# A minibinder against a flavin reductase-like protein

The target is a flavin reductase-like domain-containing protein from Gammaproteobacteria.

Target sequence: MTTEIFKQALGRFATGVCVVNFLDGDVAEGVTISAFSSLSLAPQKVLFCLGNQGKSQQRFQQVDRFSISILTAEQTVLAYQFAGESRDGIESQLMTVDGLPAVRDALAVLVCAKGASYPEGDHDIVIGDVQQIVLGDSQKAPLLYYRSTMSEGPIYET

The site centers on a helix and the loop that follows it, together with nearby strands. The starting design, an 84-residue minibinder, meets it with two helices and a long loop.

Starting sequence: GKILELDEIFEIVEEFMKEKGYNEKQKAALYPQLVKLLKKENGLSDSPLDLKAYPVTIAKEKLIKLLDDFDKNVDEYVAEFARQ

Structure prediction before any mutation:
């Protein structure tokens, strides 16, 4: 099976966009992730997949707690910044939740204890044991990732 | 020419945006063009979001060309991005 067909198939699965934040010493770090899923209601667990061939895994290795921020469409620049190596101006976009950096004004923030990690090829499946949830403004449009394009998702009105 | 690594790439791009005084819409339009170029030059798929998972590099002259082309056409790129 060719790599190109696999990439095309995966791109057809629309996702939200998250930022995983943590402390590396005193430094707020982050990584932009689309490979996120709920996992369990009782106990409350989530997972995300972290690339294990580079700096992201190295920085995350000694972490025992992290946050997951589900992004709004207004946070596209921040999503690209945490996808790369931006250091400029990101601190004003963060807040502190239970001693952890998290994205200010996200749709939701999940505060997690780091659970088990499972290496699976070039990514690790990282379990998050949810400790706290902060809900943001539900009237903000979500940031979507579809066919390698970030875009504004729908706003549901009731 | 000089080969840049990911941290150098983002540092140059951020300094460029500060020098030009780009607003949030202009920044949002630039980053997709940067990421598209970096993935093309490194043989990466479109799927992964985290560039830090890979040893991303680019020749400095190619980065400068992207930035110059973007700046000369910034209104067109912003309008194109806004339609998505």

All structures and outcomes here come from computation, not experiment. Each mutant is compared with the incumbent, the best design so far, and mutations always refer to binder residues.

## The long loop and neighboring helices

The first mutant combines Glu14 to Trp with Lys52 to Pro, and predicted binding is greatly reduced. In the incumbent, Glu14 in helix 1 hydrogen-bonds to target Ser86. Lys52, in the loop, bonds to the backbone of target Gly30, Phe82 and Gly84, and pairs its own backbone with target Lys55. Proline lacks both the side-chain amine and the backbone NH, a plausible cause, but the mutant has no reliable pose and tryptophan may also contribute.

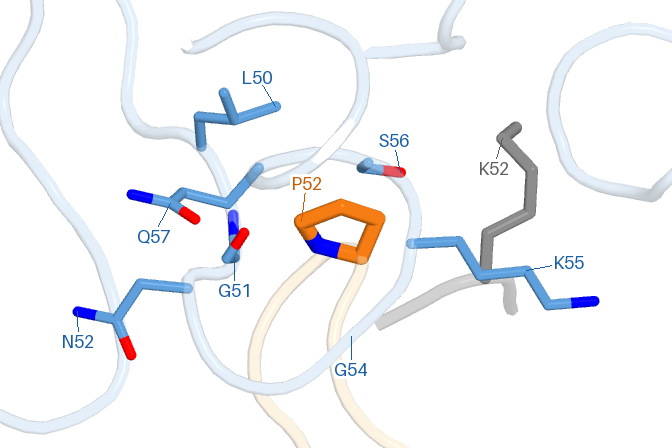
Lys52 to Pro, overlaid on the earlier pose near target Gly54, Lys55 and Ser56, with the old side chain gray, the new one orange and target residues blue. Only one of the repeated predictions is pictured each time, with dashes for its possible hydrogen bonds; the description keeps to bonds found in a majority of the models.

Tyr31 to His with Asp50 to Thr gives a far poorer predicted binder. Tyr31 in helix 2 lies against target Val77, Tyr80 and Gln81, while Asp50 touches target Val31 and hydrogen-bonds to Ser56. Histidine offers less nonpolar surface and threonine removes a charge, but the model cannot place the mutant with confidence, and the two effects are inseparable.

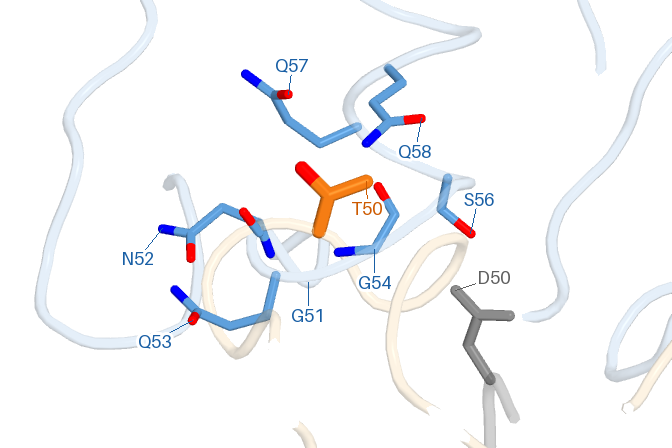
Asp50 to Thr, overlaid on the earlier pose near target Gly54, Ser56 and Gln57.

With Leu51 to Gln, the design is much less likely to bind, by the model. Leu51 makes a backbone hydrogen bond with target Ala83, and the mutant finds no dependable pose. Glutamine could make the same bond, so the loop may need a nonpolar side chain here to hold its shape.

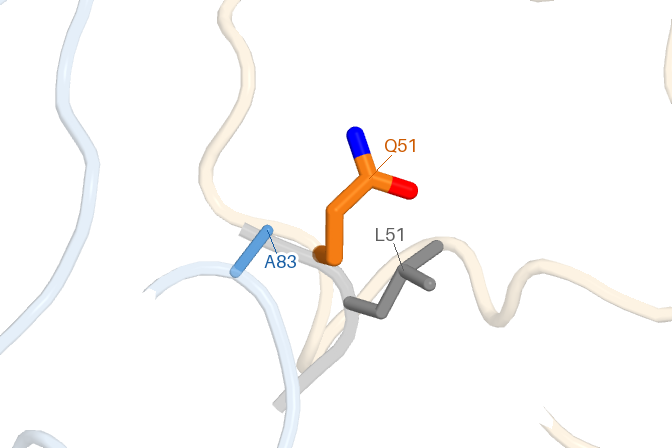
Leu51 to Gln beside target Ala83.

Asp46 to Val leaves predicted binding unchanged. The loop aspartate bonds through backbone to target Tyr145 and touches Ser148, whereas valine only grazes target Lys7. New contacts from binder Tyr54 to target Gln53 and Asp122 may compensate. The starting design remains the incumbent.

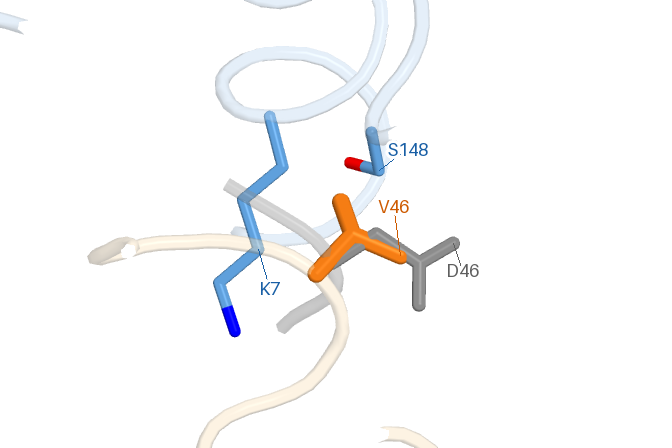
Asp46 to Val with target Lys7 and Ser148.

## Helix 3 and the loop's strand contacts

Phe81 to Arg improves predicted binding and is carried forward. Phenylalanine in helix 3 only brushes target Thr76; arginine brushes Thr76 and Met150, and binder Leu6 gains contact with target Gly84. These faint changes do not clearly explain the gain.

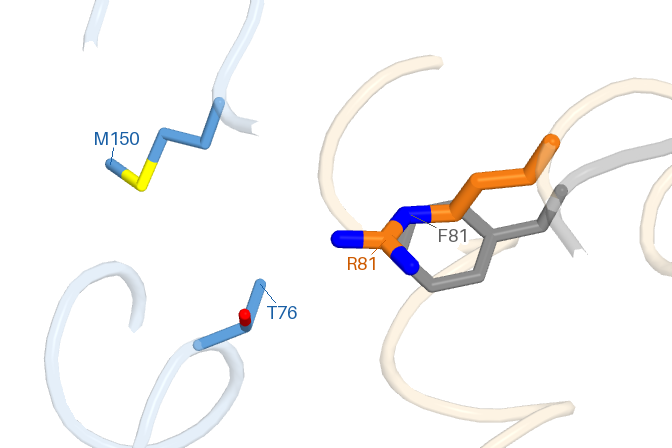
Phe81 to Arg near target Thr76 and Met150.

Leu49 to Met with Asp50 to Met makes no difference to predicted binding, although the loop rearranges. Leu49 rests against target Thr32, Ser34, Tyr145 and Met150, but Met49 moves to target His123. Met50 gives up the aspartate's bond to target Ser56 and takes over Thr32 and Tyr145. Keeping that surface covered may offset backbone bonds lost at binder Leu51 and Lys52.

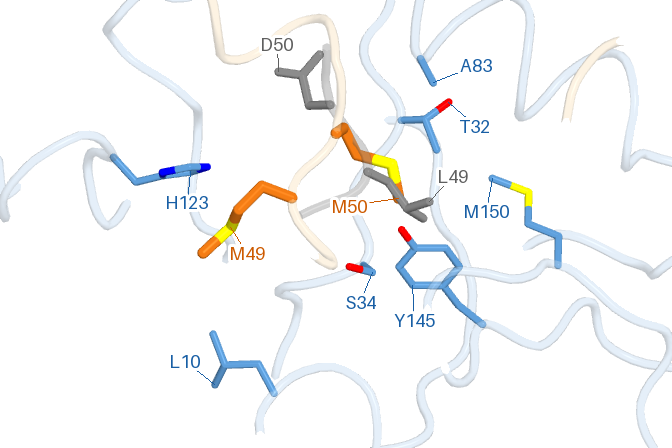
Leu49 to Met and Asp50 to Met near target Thr32, His123 and Tyr145, with the old binder overlaid on the new pose.

## Contacts around the target helix and loop

Glu24 to Ile is an equally good predicted binder. At this helix 2 position, a marginal contact with target Val77 becomes proper nonpolar packing, yet the better chemical match brings no evident benefit.

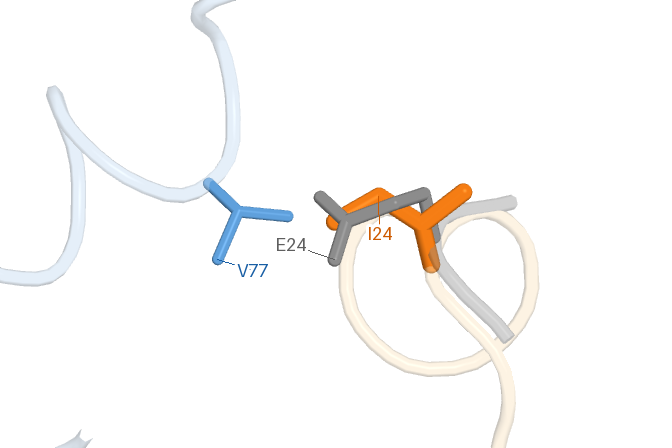
Glu24 to Ile beside target Val77.

The mutant carrying Glu14 to Arg and Ala28 to Gly is expected to be a weaker binder. Arginine removes a like-charge pairing with target Asp88, but it loses the hydrogen bond to Ser86, and the salt bridge from binder Lys18 to Asp88 disappears. Position 28 barely reaches target Val77 before or after, though glycine may loosen helix 2. Either mutation could be responsible.

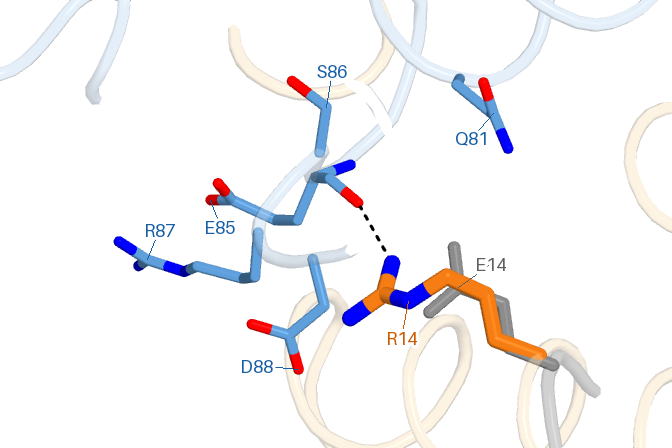
Glu14 to Arg near target Glu85, Ser86 and Asp88.

Predicted binding holds steady with Leu51 to Met. Methionine retains the backbone bond with target Ala83 and also nestles against that residue. Set beside the glutamine result, this suggests that nonpolar character matters more here than exact shape.

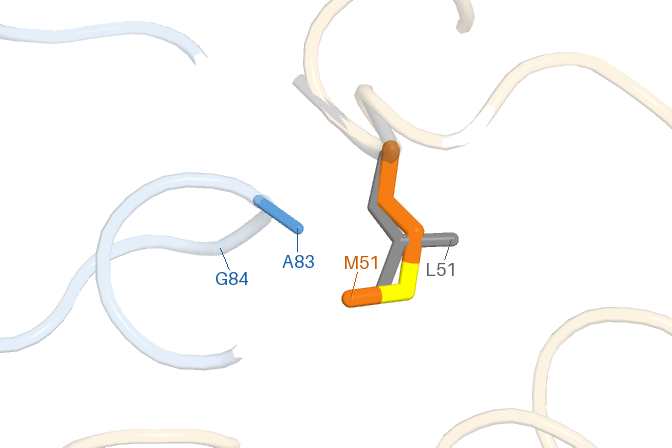
Leu51 to Met beside target Ala83 and Gly84.

Leu49 to Tyr reduces predicted binding. Like methionine before it, tyrosine leaves the target's Thr32 and Tyr145 surface for His123, and binder Asp50 loses target Val31 and Ser56. This time there is no neighboring methionine to fill the vacancy, which may explain the different outcome.

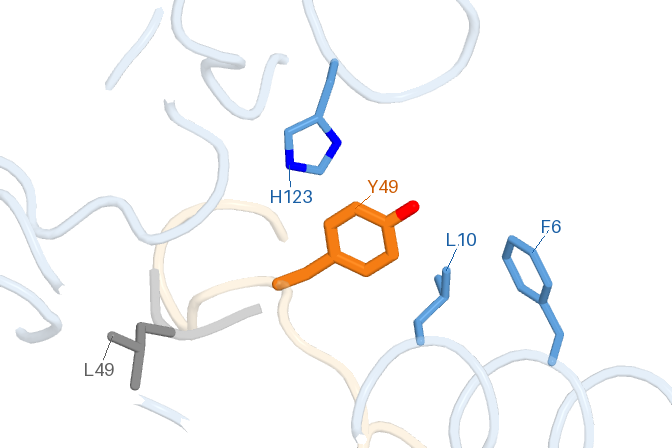
Leu49 to Tyr near target Phe6, Leu10 and His123, with the old binder overlaid on the new pose.

## Helix 1 against the target loop

Asp7 to Glu leaves the design about as likely to bind, by the model. Both acids lie against target Glu85, so the extra length changes little. The incumbent is still the Arg81 design.

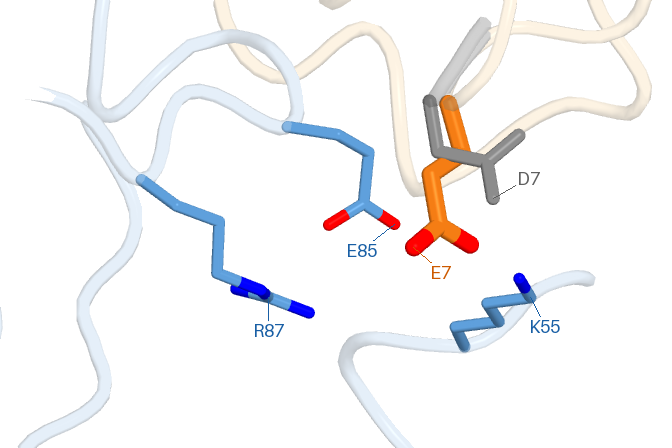
Asp7 to Glu near target Lys55, Glu85 and Arg87.

Leu6 to Asn is expected to be a much weaker binder. Leucine covers target Gly84 and Glu85, while asparagine scarcely reaches Glu85. Binder Asp7, Glu14 and Tyr31 also lose packing, despite a new salt bridge from Asp7 to target Lys55. Glycine leaves the target backbone exposed, and a large nonpolar side chain probably seats helix 1 against it.

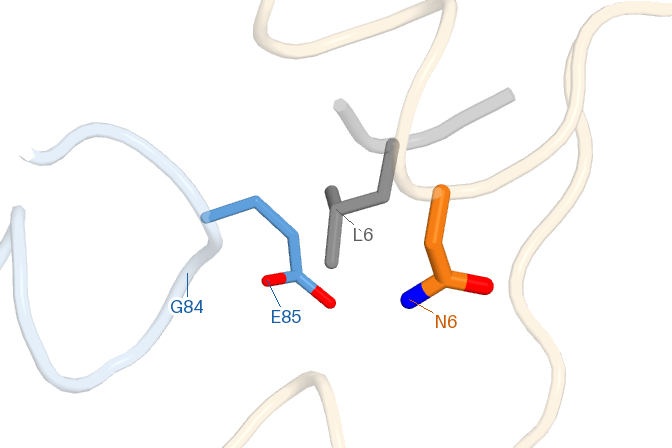
Leu6 to Asn beside target Gly84 and Glu85.

## The loop and helix 2

Pro48 to Leu yields a better predicted binder, which becomes the incumbent. Proline has no stable target contact, and leucine only skims target Tyr145. Binder Ala53 and Tyr54 gain hydrogen bonds to target Gln53 and Asp122, respectively, while Leu49 loses target Met150. Those same bonds appear with Glu24 to Ile without benefit, so they are an incomplete explanation. Removing proline may let the loop settle more favorably.

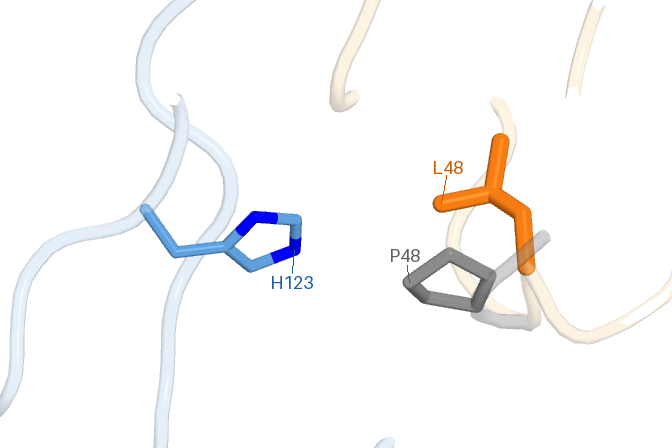
Pro48 to Leu near target His123.

Predicted binding is improved by Pro32 to Glu together with Val35 to Phe, and both are kept. Pro32 and Val35 each contact target Tyr80. Glu32 lies only loosely near Tyr80 and Thr149, whereas Phe35 spans Tyr80 and Ala83. The aromatic ring may cover this face of the target helix better, and removing proline may steady helix 2, but neither mutation is tested alone.

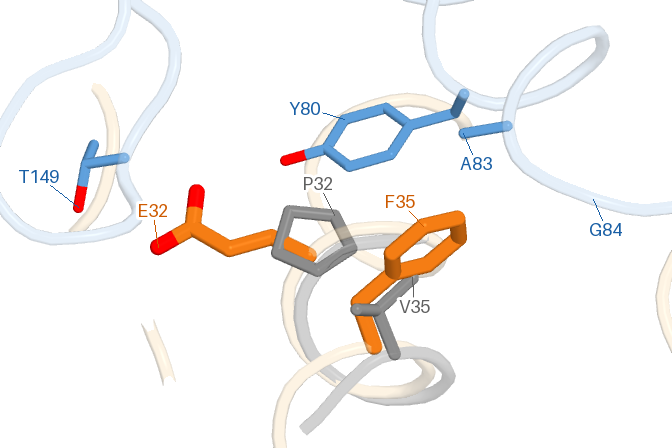
Val35 to Phe and Pro32 to Glu near target Tyr80, Ala83 and Thr149.

## The edges of the interface

Asp7 to Asn with Ala53 to Ser has no appreciable effect on predicted binding. Asparagine still touches target Glu85. Serine keeps alanine's contact with target Gly51 and its backbone bonds with Gln53 and Gly54, which need no particular side chain.

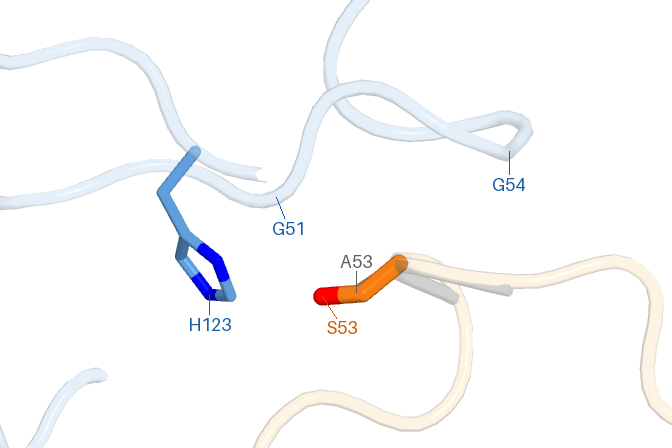
Ala53 to Ser near target Gly51, Gly54 and His123.

The reversion Arg81 to Phe leaves predicted binding unchanged. In the incumbent, arginine now hydrogen-bonds to the backbone of target Met150, while phenylalanine only grazes Thr76 and Met150. Arginine stays, but its earlier advantage appears to depend on the rest of the design.

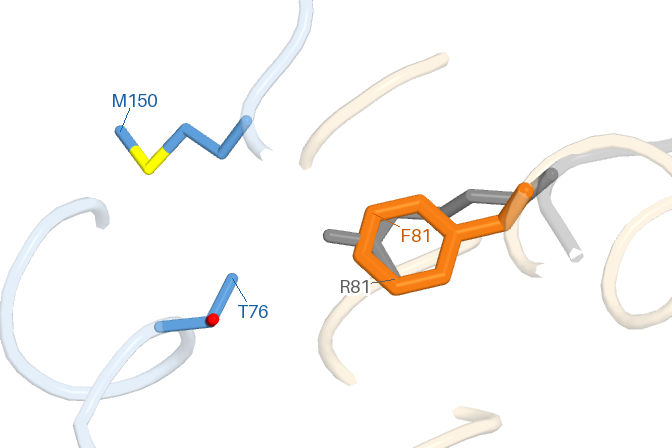
Arg81 to Phe near target Thr76 and Met150.

Glu32 to Lys is neither a better nor a poorer predicted binder. Both residues sit loosely by target Tyr80 and Thr149, suggesting that the sign of the charge matters little. The bond from binder Arg81 to target Met150 also lapses without evident cost.

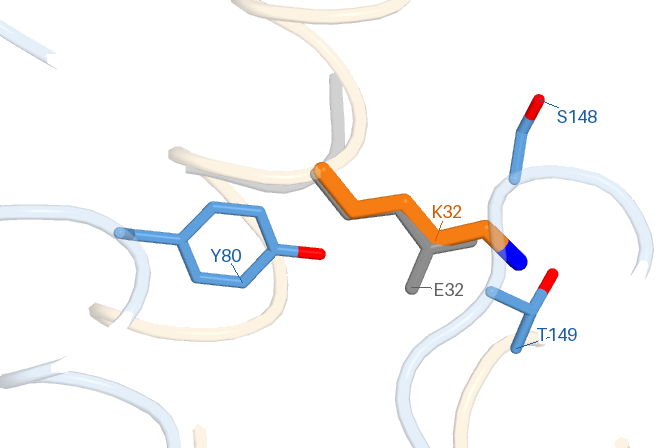
Glu32 to Lys near target Tyr80, Ser148 and Thr149.

With Asp7 to Ala, predicted binding is again level. Alanine nearly loses contact with target Glu85, so that contact appears dispensable.

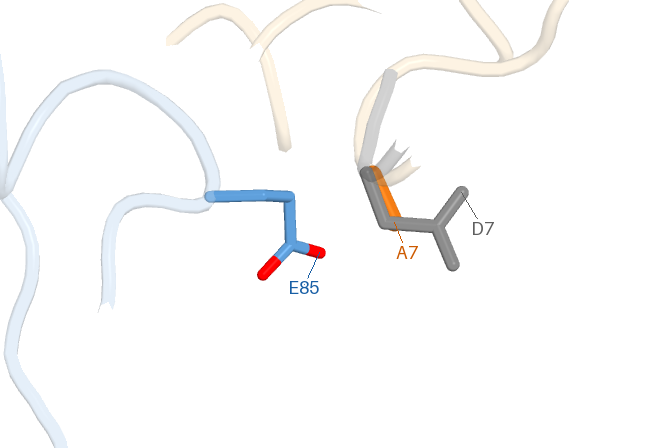
Asp7 to Ala beside target Glu85.

## What the target favors

The best design carries Pro32 to Glu, Val35 to Phe, Pro48 to Leu and Phe81 to Arg. It is a far better predicted binder than the starting design, and its interface is modelled with confidence.

Final sequence: GKILELDEIFEIVEEFMKEKGYNEKQKAALYEQLFKLLKKENGLSDSLLDLKAYPVTIAKEKLIKLLDDFDKNVDEYVAERARQ

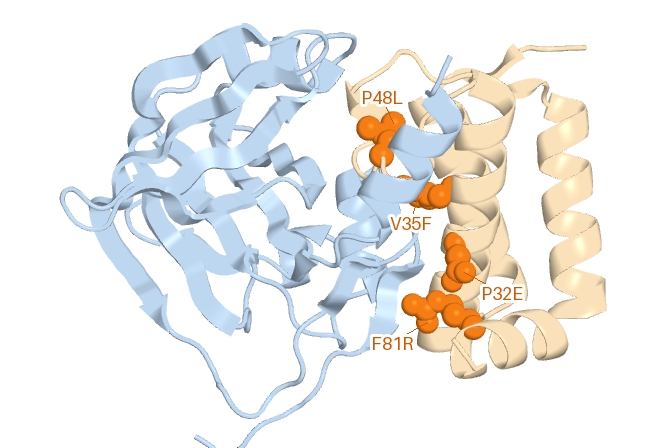
The final complex, with the target pale blue, the binder pale orange and side chains that differ from the start as orange spheres.

The predictions favor nonpolar cover of the target's helix and adjoining loop. Binder Leu6 and Phe10 lie over target Gly84 and Glu85, with Glu14 bonding to Ser86 alongside. Tyr31 and Phe35 cover the helix face around target Tyr80, although their individual contributions are not isolated.

In the binder's long loop, the predictions favor leucine over proline at 48, an aliphatic side chain against target Thr32 and Tyr145 (here Leu49), and leucine or methionine at 51. Lys52, Ala53 and Tyr54 complete the modelled interface with hydrogen bonds, mostly to target backbone. Position 7 tolerates acidic, amide and small side chains, position 32 takes either charge, and Arg81 is optional in the final design.

The clearest changes to avoid, by the model, are polar replacements for Leu6 or Leu51 and tyrosine at 49. Proline at 52, tryptophan or arginine at 14, glycine at 28, histidine at 31 and threonine at 50 also warrant caution, though each reduces predicted binding only as part of a pair and is untested alone.